Side-chain changes in a minibinder directed at GreA

The target was GreA from Thermotogota, a bacterial transcription elongation factor, and the site was a helical surface where hydrophobic side chains lie among charged ones. All structures and shifts in binding described here were computed, and none was checked by experiment.

The target sequence, which may represent one domain of the protein, was: MKKVRLTREGYEKLKKELEDLKRKFMYEISERIKEARELGDLSENSEYEAAKNEQGRVGSRIMEIEQILSNAEIIEDSEESDEVTLGKWVVIKNLDTGEEHKFRIVTPQEADFFAQKLSSDSPLGKSLLGRKVGDVVKVKAPSGVQRYQVIAVMNK

The starting minibinder, 68 residues long, was: GEESEEERQEAAQKVLDELFQKFFGTWLKLQKAEAEGKDPAEAKKLMEDLMNQLPPVGDAYEAAEPGQ

The predicted pose of the binder on its target:
């Protein structure tokens, strides 16, 4: 069975998402289906079909999260290291543009671009794992090869 | 104290989980029945069973959903 490594924050976020989805599955979406049934013709009611489709999507996400959480291995944030590892914050500098970026390296399940959580499975994330301050990595992107230097590795 | 609040949240979560497990089991049977398409009356009965498993919306929200 495949292990899924998560930060403590990521685990709790998925638990909260799971709770919200269970309530949505049972009450919000089922109420829409109940109301659509009261219109009489279930097979031709577009609201009924839309509600059922949404329920299916939510149900599938619930099963996915439950599998992730049941196979979860929580990773400590407090490890001492100057090496980029899962759960660390890393500052990188794009050597072609001079721009600096700060990301936390997380599992793919925890990835959130707008929260600066970089997936360990992304091209950049894979290239950064195991690196130390000063190391330079090359990452293939649609715009071409990008060069990044690790400036800092931090626990928080 | 804090144990009382945590115990209340855990109990509400347990109620939600138990309701969901039963509801989801019936929902899976419905999905299977609809995919096979061999017994439309079974699918109709399973949908009715789903709707009957839920407590009244107002009471259920307050009992199973301690806050949004």
């Amino acid at each position: 069975m495949k292990k899924v490594r998560l930060t403590r924050e990521g685990y709790e976020k998925l638990k909260k998402e799971l709770e919200d989805l269970k309530r949505k599955f049972m009450y919000e979406i089922s109420e829409r289906i109940k109301e659509a049934r009261e219109l009489g013709d279930l097979s031709e009611n577009s609201e009924y079909e839309a509600a059922k489709n949404e329920q299916g999507r939510v149900g599938s996400r619930i099963m996915e999260i439950e599998q992730i959480l049941s196979n979860a291995e929580i990773i400590e944030d407090s490890e001492e290291s100057d090496e980029v590892t899962l759960g660390k914050w890393v500052v990188i500098k794009n050597l072609d543009t001079g721009e600096e970026h700060k990301f936390r390296i997380v599992t793919p399940q925890e990835a959130d671009f707008f929260a600066q959580k970089l997936s360990s499975d992304s091209p950049l994330g894979k290239s950064l794992l195991g690196r130390k301050v000063g190391d330079v990595v090359k990452v293939k992107a649609p715009s071409g090869v990008q060069r990044y230097q690790v400036i800092a590795v931090m626990n928080k | 104290g804090e144990e009382s609040e945590e115990e209340r949240q855990e109990a509400a979560q347990k109620v939600l989980d138990e309701l969901f497990q039963k509801f989801f089991g019936t929902w899976l049977k419905l999905q299977k029945a609809e995919a096979e398409g061999k017994d439309p009356a079974e699918a109709k009965k399973l949908m009715e069973d789903l709707m009957n498993q839920l407590p009244p919306v107002g009471d259920a929200y307050e009992a199973a959903e301690p806050g949004q």

In the starting model, the binder's first helix placed Phe20, Phe23, Phe24 and Trp27 around target Phe25, while its second helix ran along the target from Met26 to Arg37. Each step made one change to the parent sequence, meaning the best design up to that point, and was judged against it.

The first step, Phe23→Trp, replaced a ring that rested on target Phe25 and Met26. The change was expected to reduce affinity and was not kept. The variant could not be placed on the target with confidence, perhaps because the larger indole did not fit the space occupied by a phenyl ring.

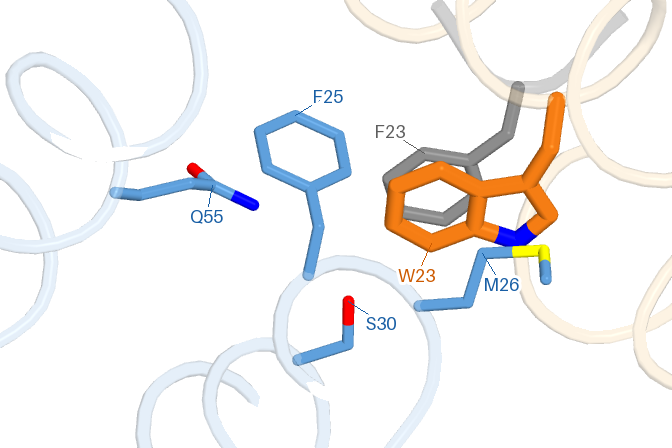
Phe23→Trp is shown with the old side chain in gray, the new one in orange, and target Phe25, Met26, Ser30 and Gln55 in blue. Only one of the repeated predictions is pictured each time, with dashes for its possible hydrogen bonds; the description keeps to bonds found in a majority of the models.

Phe20→Asn altered a first-helix residue that lay against target Lys22, Phe25, Met26 and Ile62. The modelled interaction became much weaker, and phenylalanine stayed. No reliable binding arrangement emerged. A short polar amide probably could not cover the largely nonpolar surface that the ring had buried.

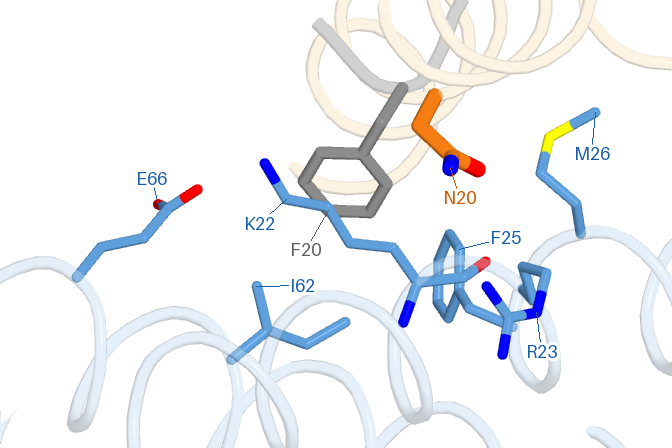
Phe20→Asn is shown with target residues including Lys22, Phe25, Met26 and Ile62.

In the second helix, Ala64→Tyr enlarged a residue with no consistent target contact. The predicted effect was neutral, so the parent sequence stood. Tyrosine did not engage the target either, which may explain the indifference, although binder Tyr61 lost its contact with target Tyr27.

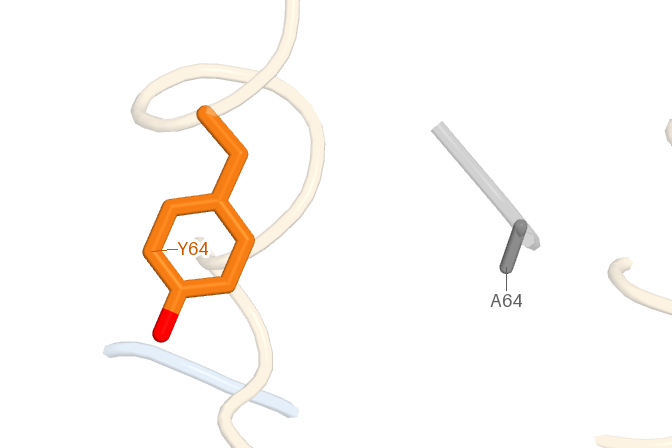
Ala64→Tyr is shown with no target residue near enough to draw.

Ala64→Val put a branched side chain at the same noncontacting position. Predicted affinity was essentially unchanged, and alanine was retained. Valine also stayed clear of the target, and binder Tyr61 again parted from target Tyr27, suggesting that this pairing contributed little.

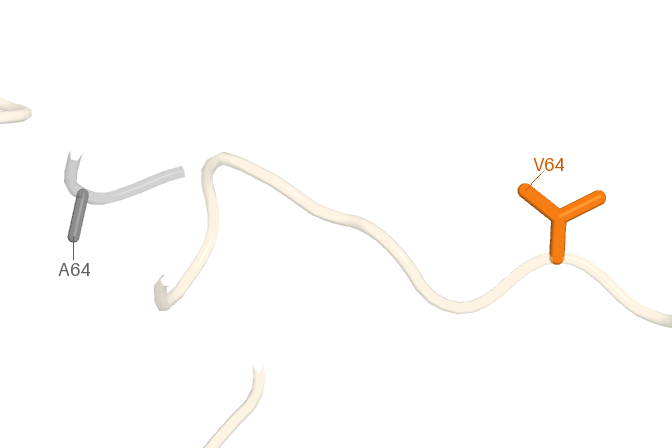
Ala64→Val is shown without target residues, as none lay close by.

Trp27→Arg exchanged the first-helix indole that covered target Phe25, Gln55 and Gly56. This variant was expected to be a much weaker binder and was set aside. Its position on the target was uncertain. Glycine leaves a helix surface open to a broad, flat ring, and a flexible charged chain was probably a poor substitute there.

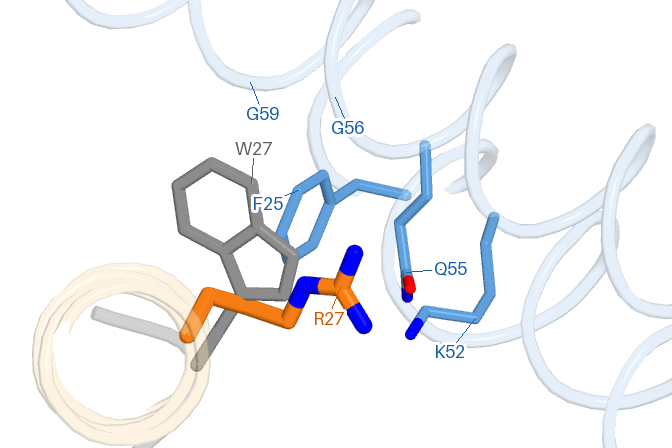
Trp27→Arg is overlaid on the parent complex beside target Phe25, Lys52, Gln55, Gly56 and Gly59.

Phe20→Ser returned to the ring that touched target Lys22, Phe25, Met26 and Ile62. The predicted effect was negative, and the change was dropped. As with asparagine, there was no dependable model of the complex, and lost hydrophobic packing was the likely cause. Why serine cost less than asparagine was unclear.

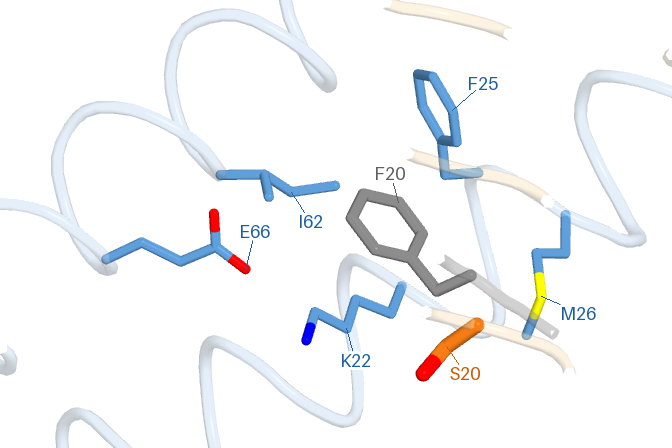
Phe20→Ser appears beside target Lys22, Phe25, Met26, Ile62 and Glu66.

Tyr61→Phe removed the hydroxyl from a second-helix ring that leaned on target Tyr27. It was expected to enhance affinity and entered the parent sequence. Phe61 only grazed target Arg23, but binder Leu16 gained packing against target Lys22, and binder Glu34 formed a hydrogen bond to target Tyr48. The benefit may have come from these adjustments, since the ring's own contact did not account for it.

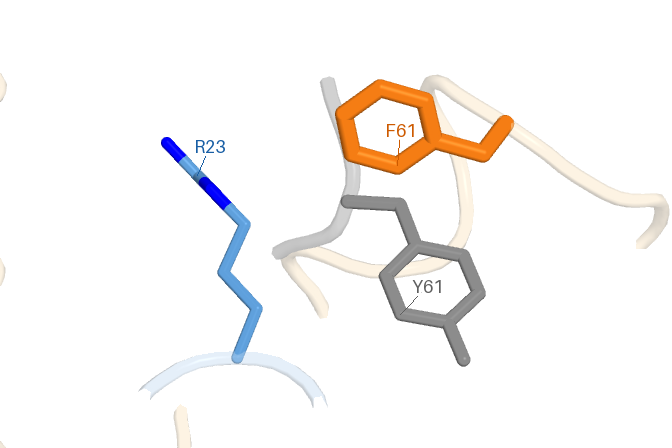
Tyr61→Phe is shown near target Arg23.

Glu65→His changed a loop residue that had touched target Arg23 at the start but now had no regular partner. The modelled interaction became stronger, and histidine was carried forward. It packed against target Glu19 and hydrogen-bonded to it, plausibly suiting an acidic neighbour that would repel glutamate. The binder also shifted, bringing its Phe24, Leu54 and Val57 onto target Gly59, Ser30 and Met26, respectively, while its Leu16 left target Glu19, Lys22 and Arg23.

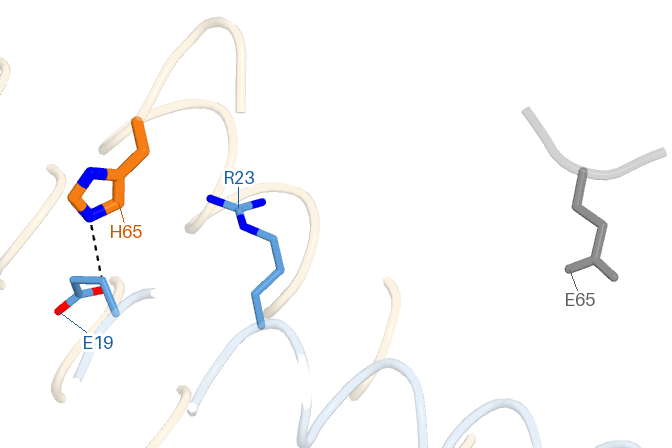
Glu65→His is shown with target Glu19 and Arg23.

Phe20→Leu substituted an aliphatic side chain for the ring, which still met target Lys22, Phe25, Met26 and Ile62. The predicted effect was strongly negative, leaving the parent sequence in place. Once more the complex could not be modelled confidently. Together with the polar replacements, this suggested that the position needed the size and shape of the ring as well as its hydrophobicity.

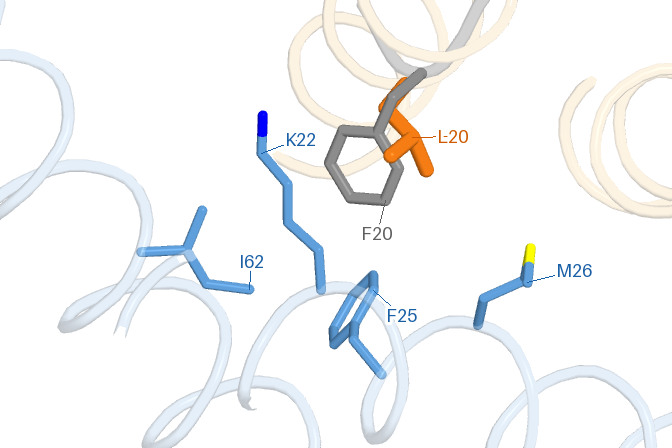
Phe20→Leu appears among target Lys22, Phe25, Met26 and Ile62.

Phe24→His altered the first-helix residue seated against target Phe25, Gly59 and Met63. It was expected to reduce affinity sharply and was discarded. No well-defined placement was found. Histidine is aromatic but smaller and more polar, and burying its nitrogens in this nonpolar patch would probably be costly.

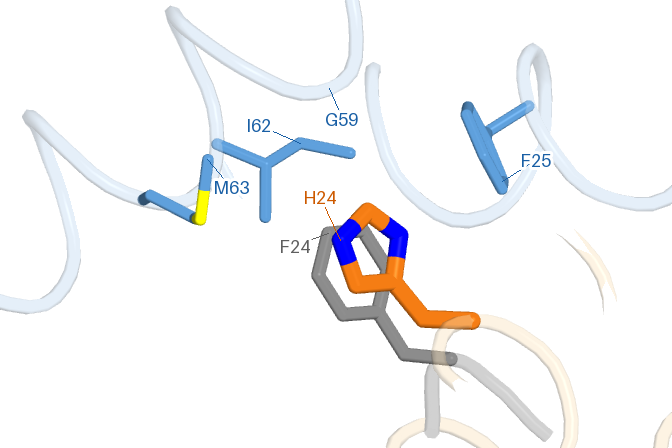
Phe24→His is drawn with target Phe25, Gly59, Ile62 and Met63.

Gly58→Glu added a side chain where the second helix only brushed target Met26. The variant was expected to be a stronger binder and became the parent sequence. Glutamate made the same marginal contact. Elsewhere, binder Met47 reached target Arg32 and binder Phe61 reached target Glu19, while binder Phe20 and Phe23 left target Met26. The local contact offered no explanation, though replacing a flexible glycine may have steadied the helix.

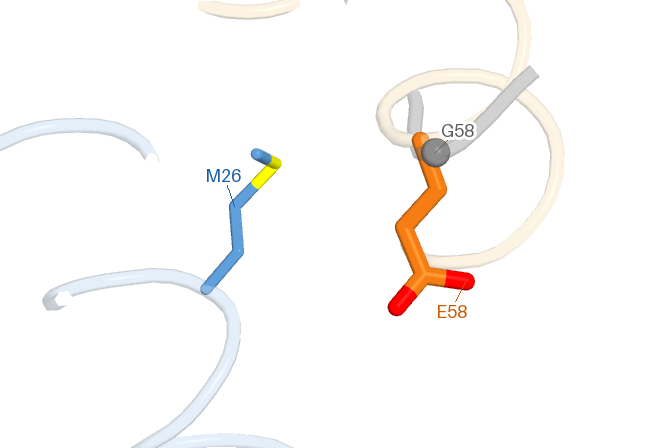
Gly58→Glu is shown beside target Met26.

Val57→Ala shortened the adjacent binder residue, which rested on target Met26. The modelled interaction weakened greatly, so valine remained. Alanine just skimmed target Tyr27 in a displaced complex, where binder Phe20, Phe23 and Phe24 lost target Phe25, Ile29 and Ile62, respectively. Contacts gained with target Met26 and Arg37 apparently did not compensate, implying that valine helped hold the binder in register.

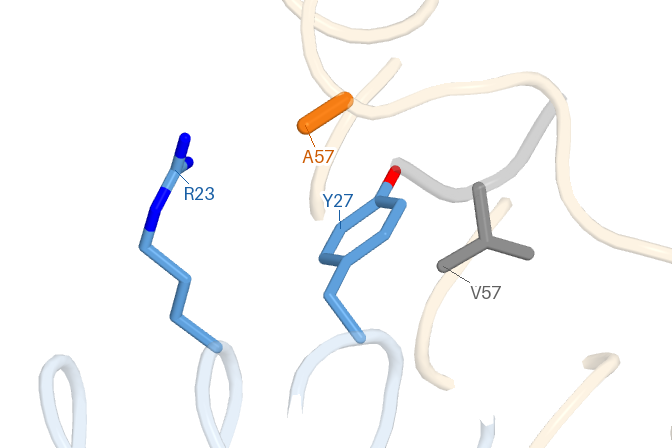
Val57→Ala is shown with target Arg23 and Tyr27.

Val15→Ala trimmed a first-helix residue with no persistent target contact. Its predicted effect was strongly negative, and it was not adopted. Alanine likewise made no lasting contact, but binder Phe24 lost target Ile62, and binder Glu34 and Met47 lost target Arg32, despite gains at target Lys22 and Met26. Direct contact could not explain this result; valine may have supported the binder's own fold.

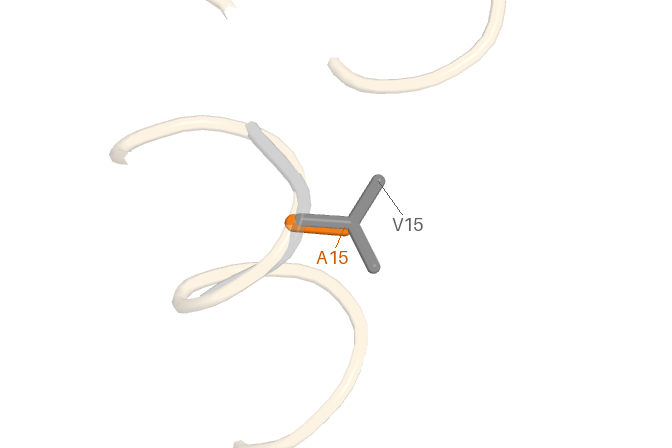
Val15→Ala is shown with no target residue within drawing distance.

Phe61→Val replaced a ring that by now lay against target Glu19, Arg23 and Met26. A much weaker binder was predicted, and phenylalanine was kept. Valine had no steady hold on the target, and the binder moved, separating its Phe23 from target Ile29 and its Phe24 from target Gly59 and Ile62. The shorter side chain probably lacked the reach to anchor this end of the helix.

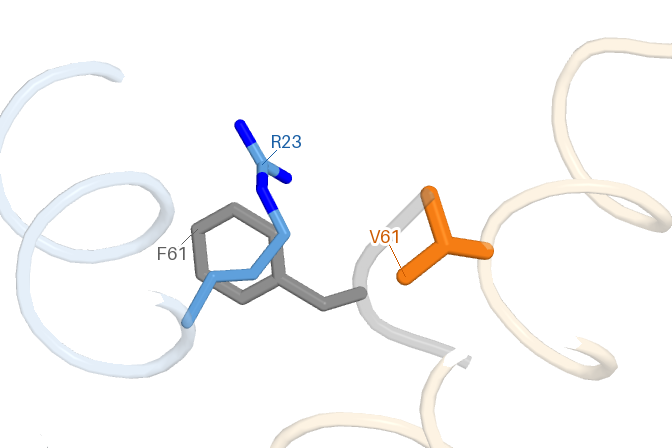
Phe61→Val appears near target Arg23.

At the binder's C terminus, Gln68→Asp changed a residue that lay against target Arg23. No appreciable change in affinity was expected, and glutamine stayed. Asp68 made a backbone hydrogen bond with that arginine, while binder Glu34 lost its salt bridge to target Lys52. The new charge formed no salt bridge of its own, possibly because the chain end was mobile.

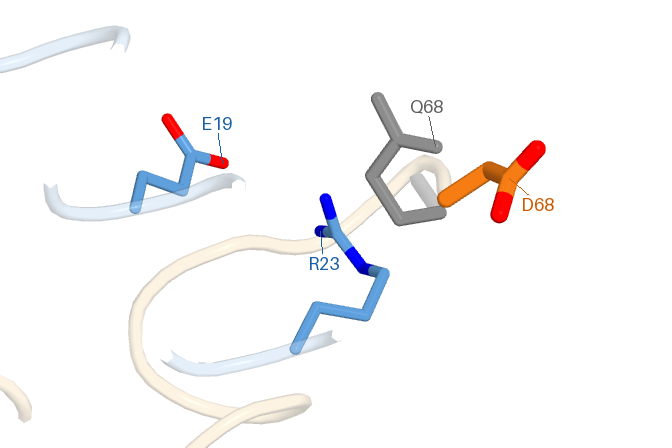
Gln68→Asp is drawn with target Glu19 and Arg23.

Phe61→Arg introduced a positive charge in place of the ring touching target Glu19, Arg23 and Met26. The modelled interaction became far weaker, and the change was rejected. Arginine found no stable partner, and the binder shifted, again giving up packing at target Ile29, Gly59 and Ile62. Length alone apparently could not replace the ring, and repulsion from target Arg23 may have contributed.

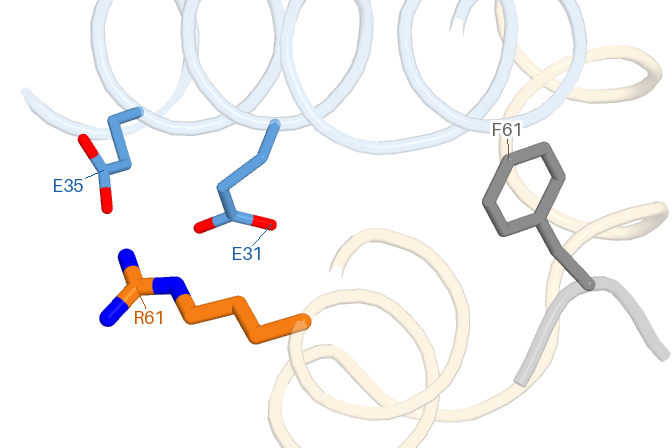
Phe61→Arg is shown with target Glu31 and Glu35.

Met51→Glu altered a second-helix residue then lying against target Ile33 and Arg37. The predicted effect was positive, and the change joined the parent sequence. Glutamate preserved the contact with Ile33 and formed a salt bridge with Arg37, while binder Leu50 gained packing on target Ile29. It probably suited this boundary because its methylene groups could meet the isoleucine while its carboxylate paired with the arginine.

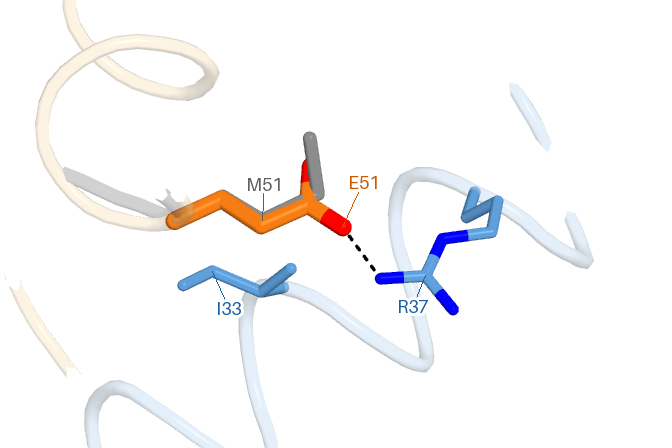
Met51→Glu appears beside target Ile33 and Arg37.

Phe61→Arg was then applied to this updated parent sequence, in which the ring still touched target Glu19, Arg23 and Met26. It was again expected to reduce affinity greatly and was not retained. Arginine made only glancing contact with target Arg23, and the displaced binder lost the same packing at target Ile29, Gly59 and Ile62. The repetition supported a role for the ring in positioning the whole binder.

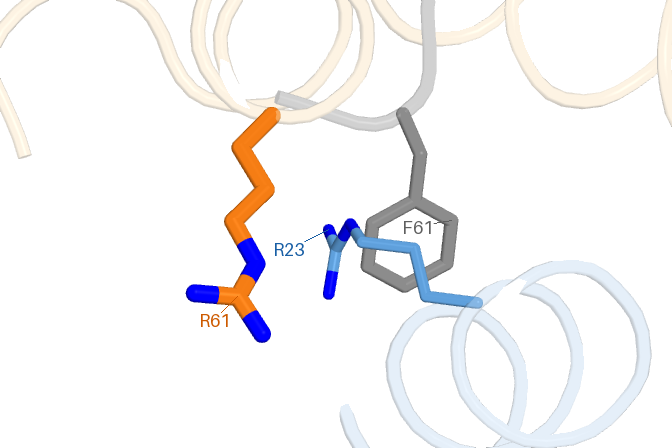
Phe61→Arg is shown near target Arg23.

Gln31→Arg lengthened a first-helix residue in faint contact with target Arg32 and Gly56. The modelled interaction stayed about as strong, so the parent sequence was unchanged. Arginine settled against target Gly56 and hydrogen-bonded to target Ser60, but the cost of ordering and partly desolvating a long charged side chain may have cancelled the gain.

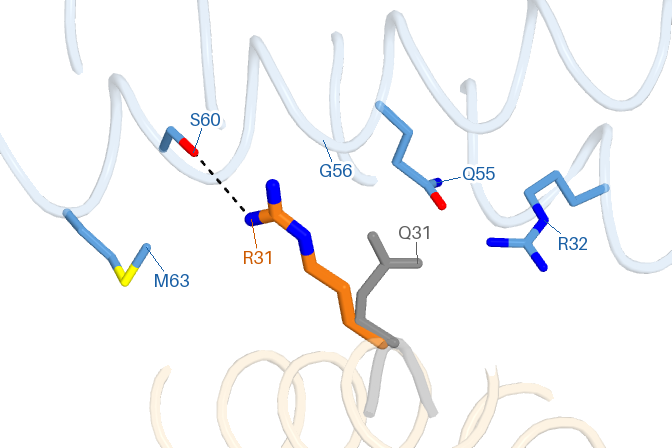
Gln31→Arg is drawn with target Arg32, Gln55, Gly56, Ser60 and Met63.

The best design overall carried Met51→Glu/Gly58→Glu/Tyr61→Phe/Glu65→His. It was expected to be a much stronger binder than the starting design, and its interface was modelled with confidence.

Its sequence was: GEESEEERQEAAQKVLDELFQKFFGTWLKLQKAEAEGKDPAEAKKLMEDLENQLPPVEDAFEAAHPGQ

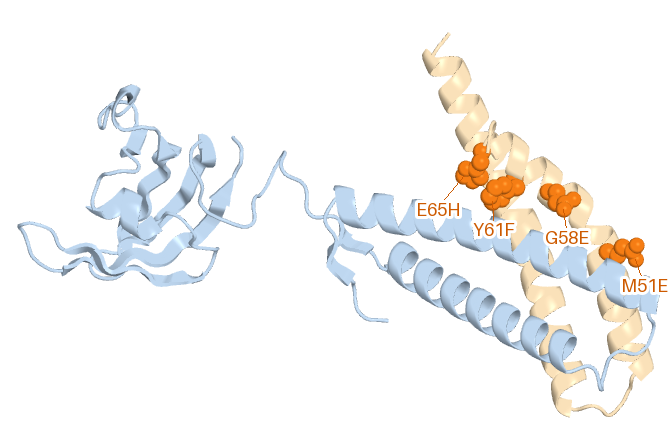
The final complex is shown with the target in pale blue, the binder in pale orange, and the side chains that differ from the start as orange spheres.

Taken together, the predictions favored an aromatic face on the binder's first helix, centred on target Phe25. Binder Phe20 also covered target Lys22 and Ile62, Phe23 met target Ile29, Phe24 met target Gly59, Ile62 and Met63, and Trp27 lay over target Gly56 and Gly59 while hydrogen-bonding to target Gln55. Every replacement tried at these positions lowered predicted affinity, whether it was polar, charged, aliphatic or a larger ring.

On the second helix, the models favored Val57 against target Met26 and Phe61 across target Glu19, Arg23 and Met26. Shortening either, or putting arginine at position 61, displaced the binder at a large predicted cost. Around this core they favored matched polar partners, namely binder Glu51 for target Arg37 and binder His65 for target Glu19. Binder Glu34 also paired with target Arg32 and Lys52, although it was never varied.

Positions with little or no target contact mattered too, since glutamate was preferred to glycine at binder position 58 and valine to alanine at position 15. The changes tried at positions 31, 64 and 68 brought no predicted benefit, even with a new hydrogen bond. The predictions thus favored keeping the aromatic core and its supporting valines intact, and matching the target's charged residues at the rim.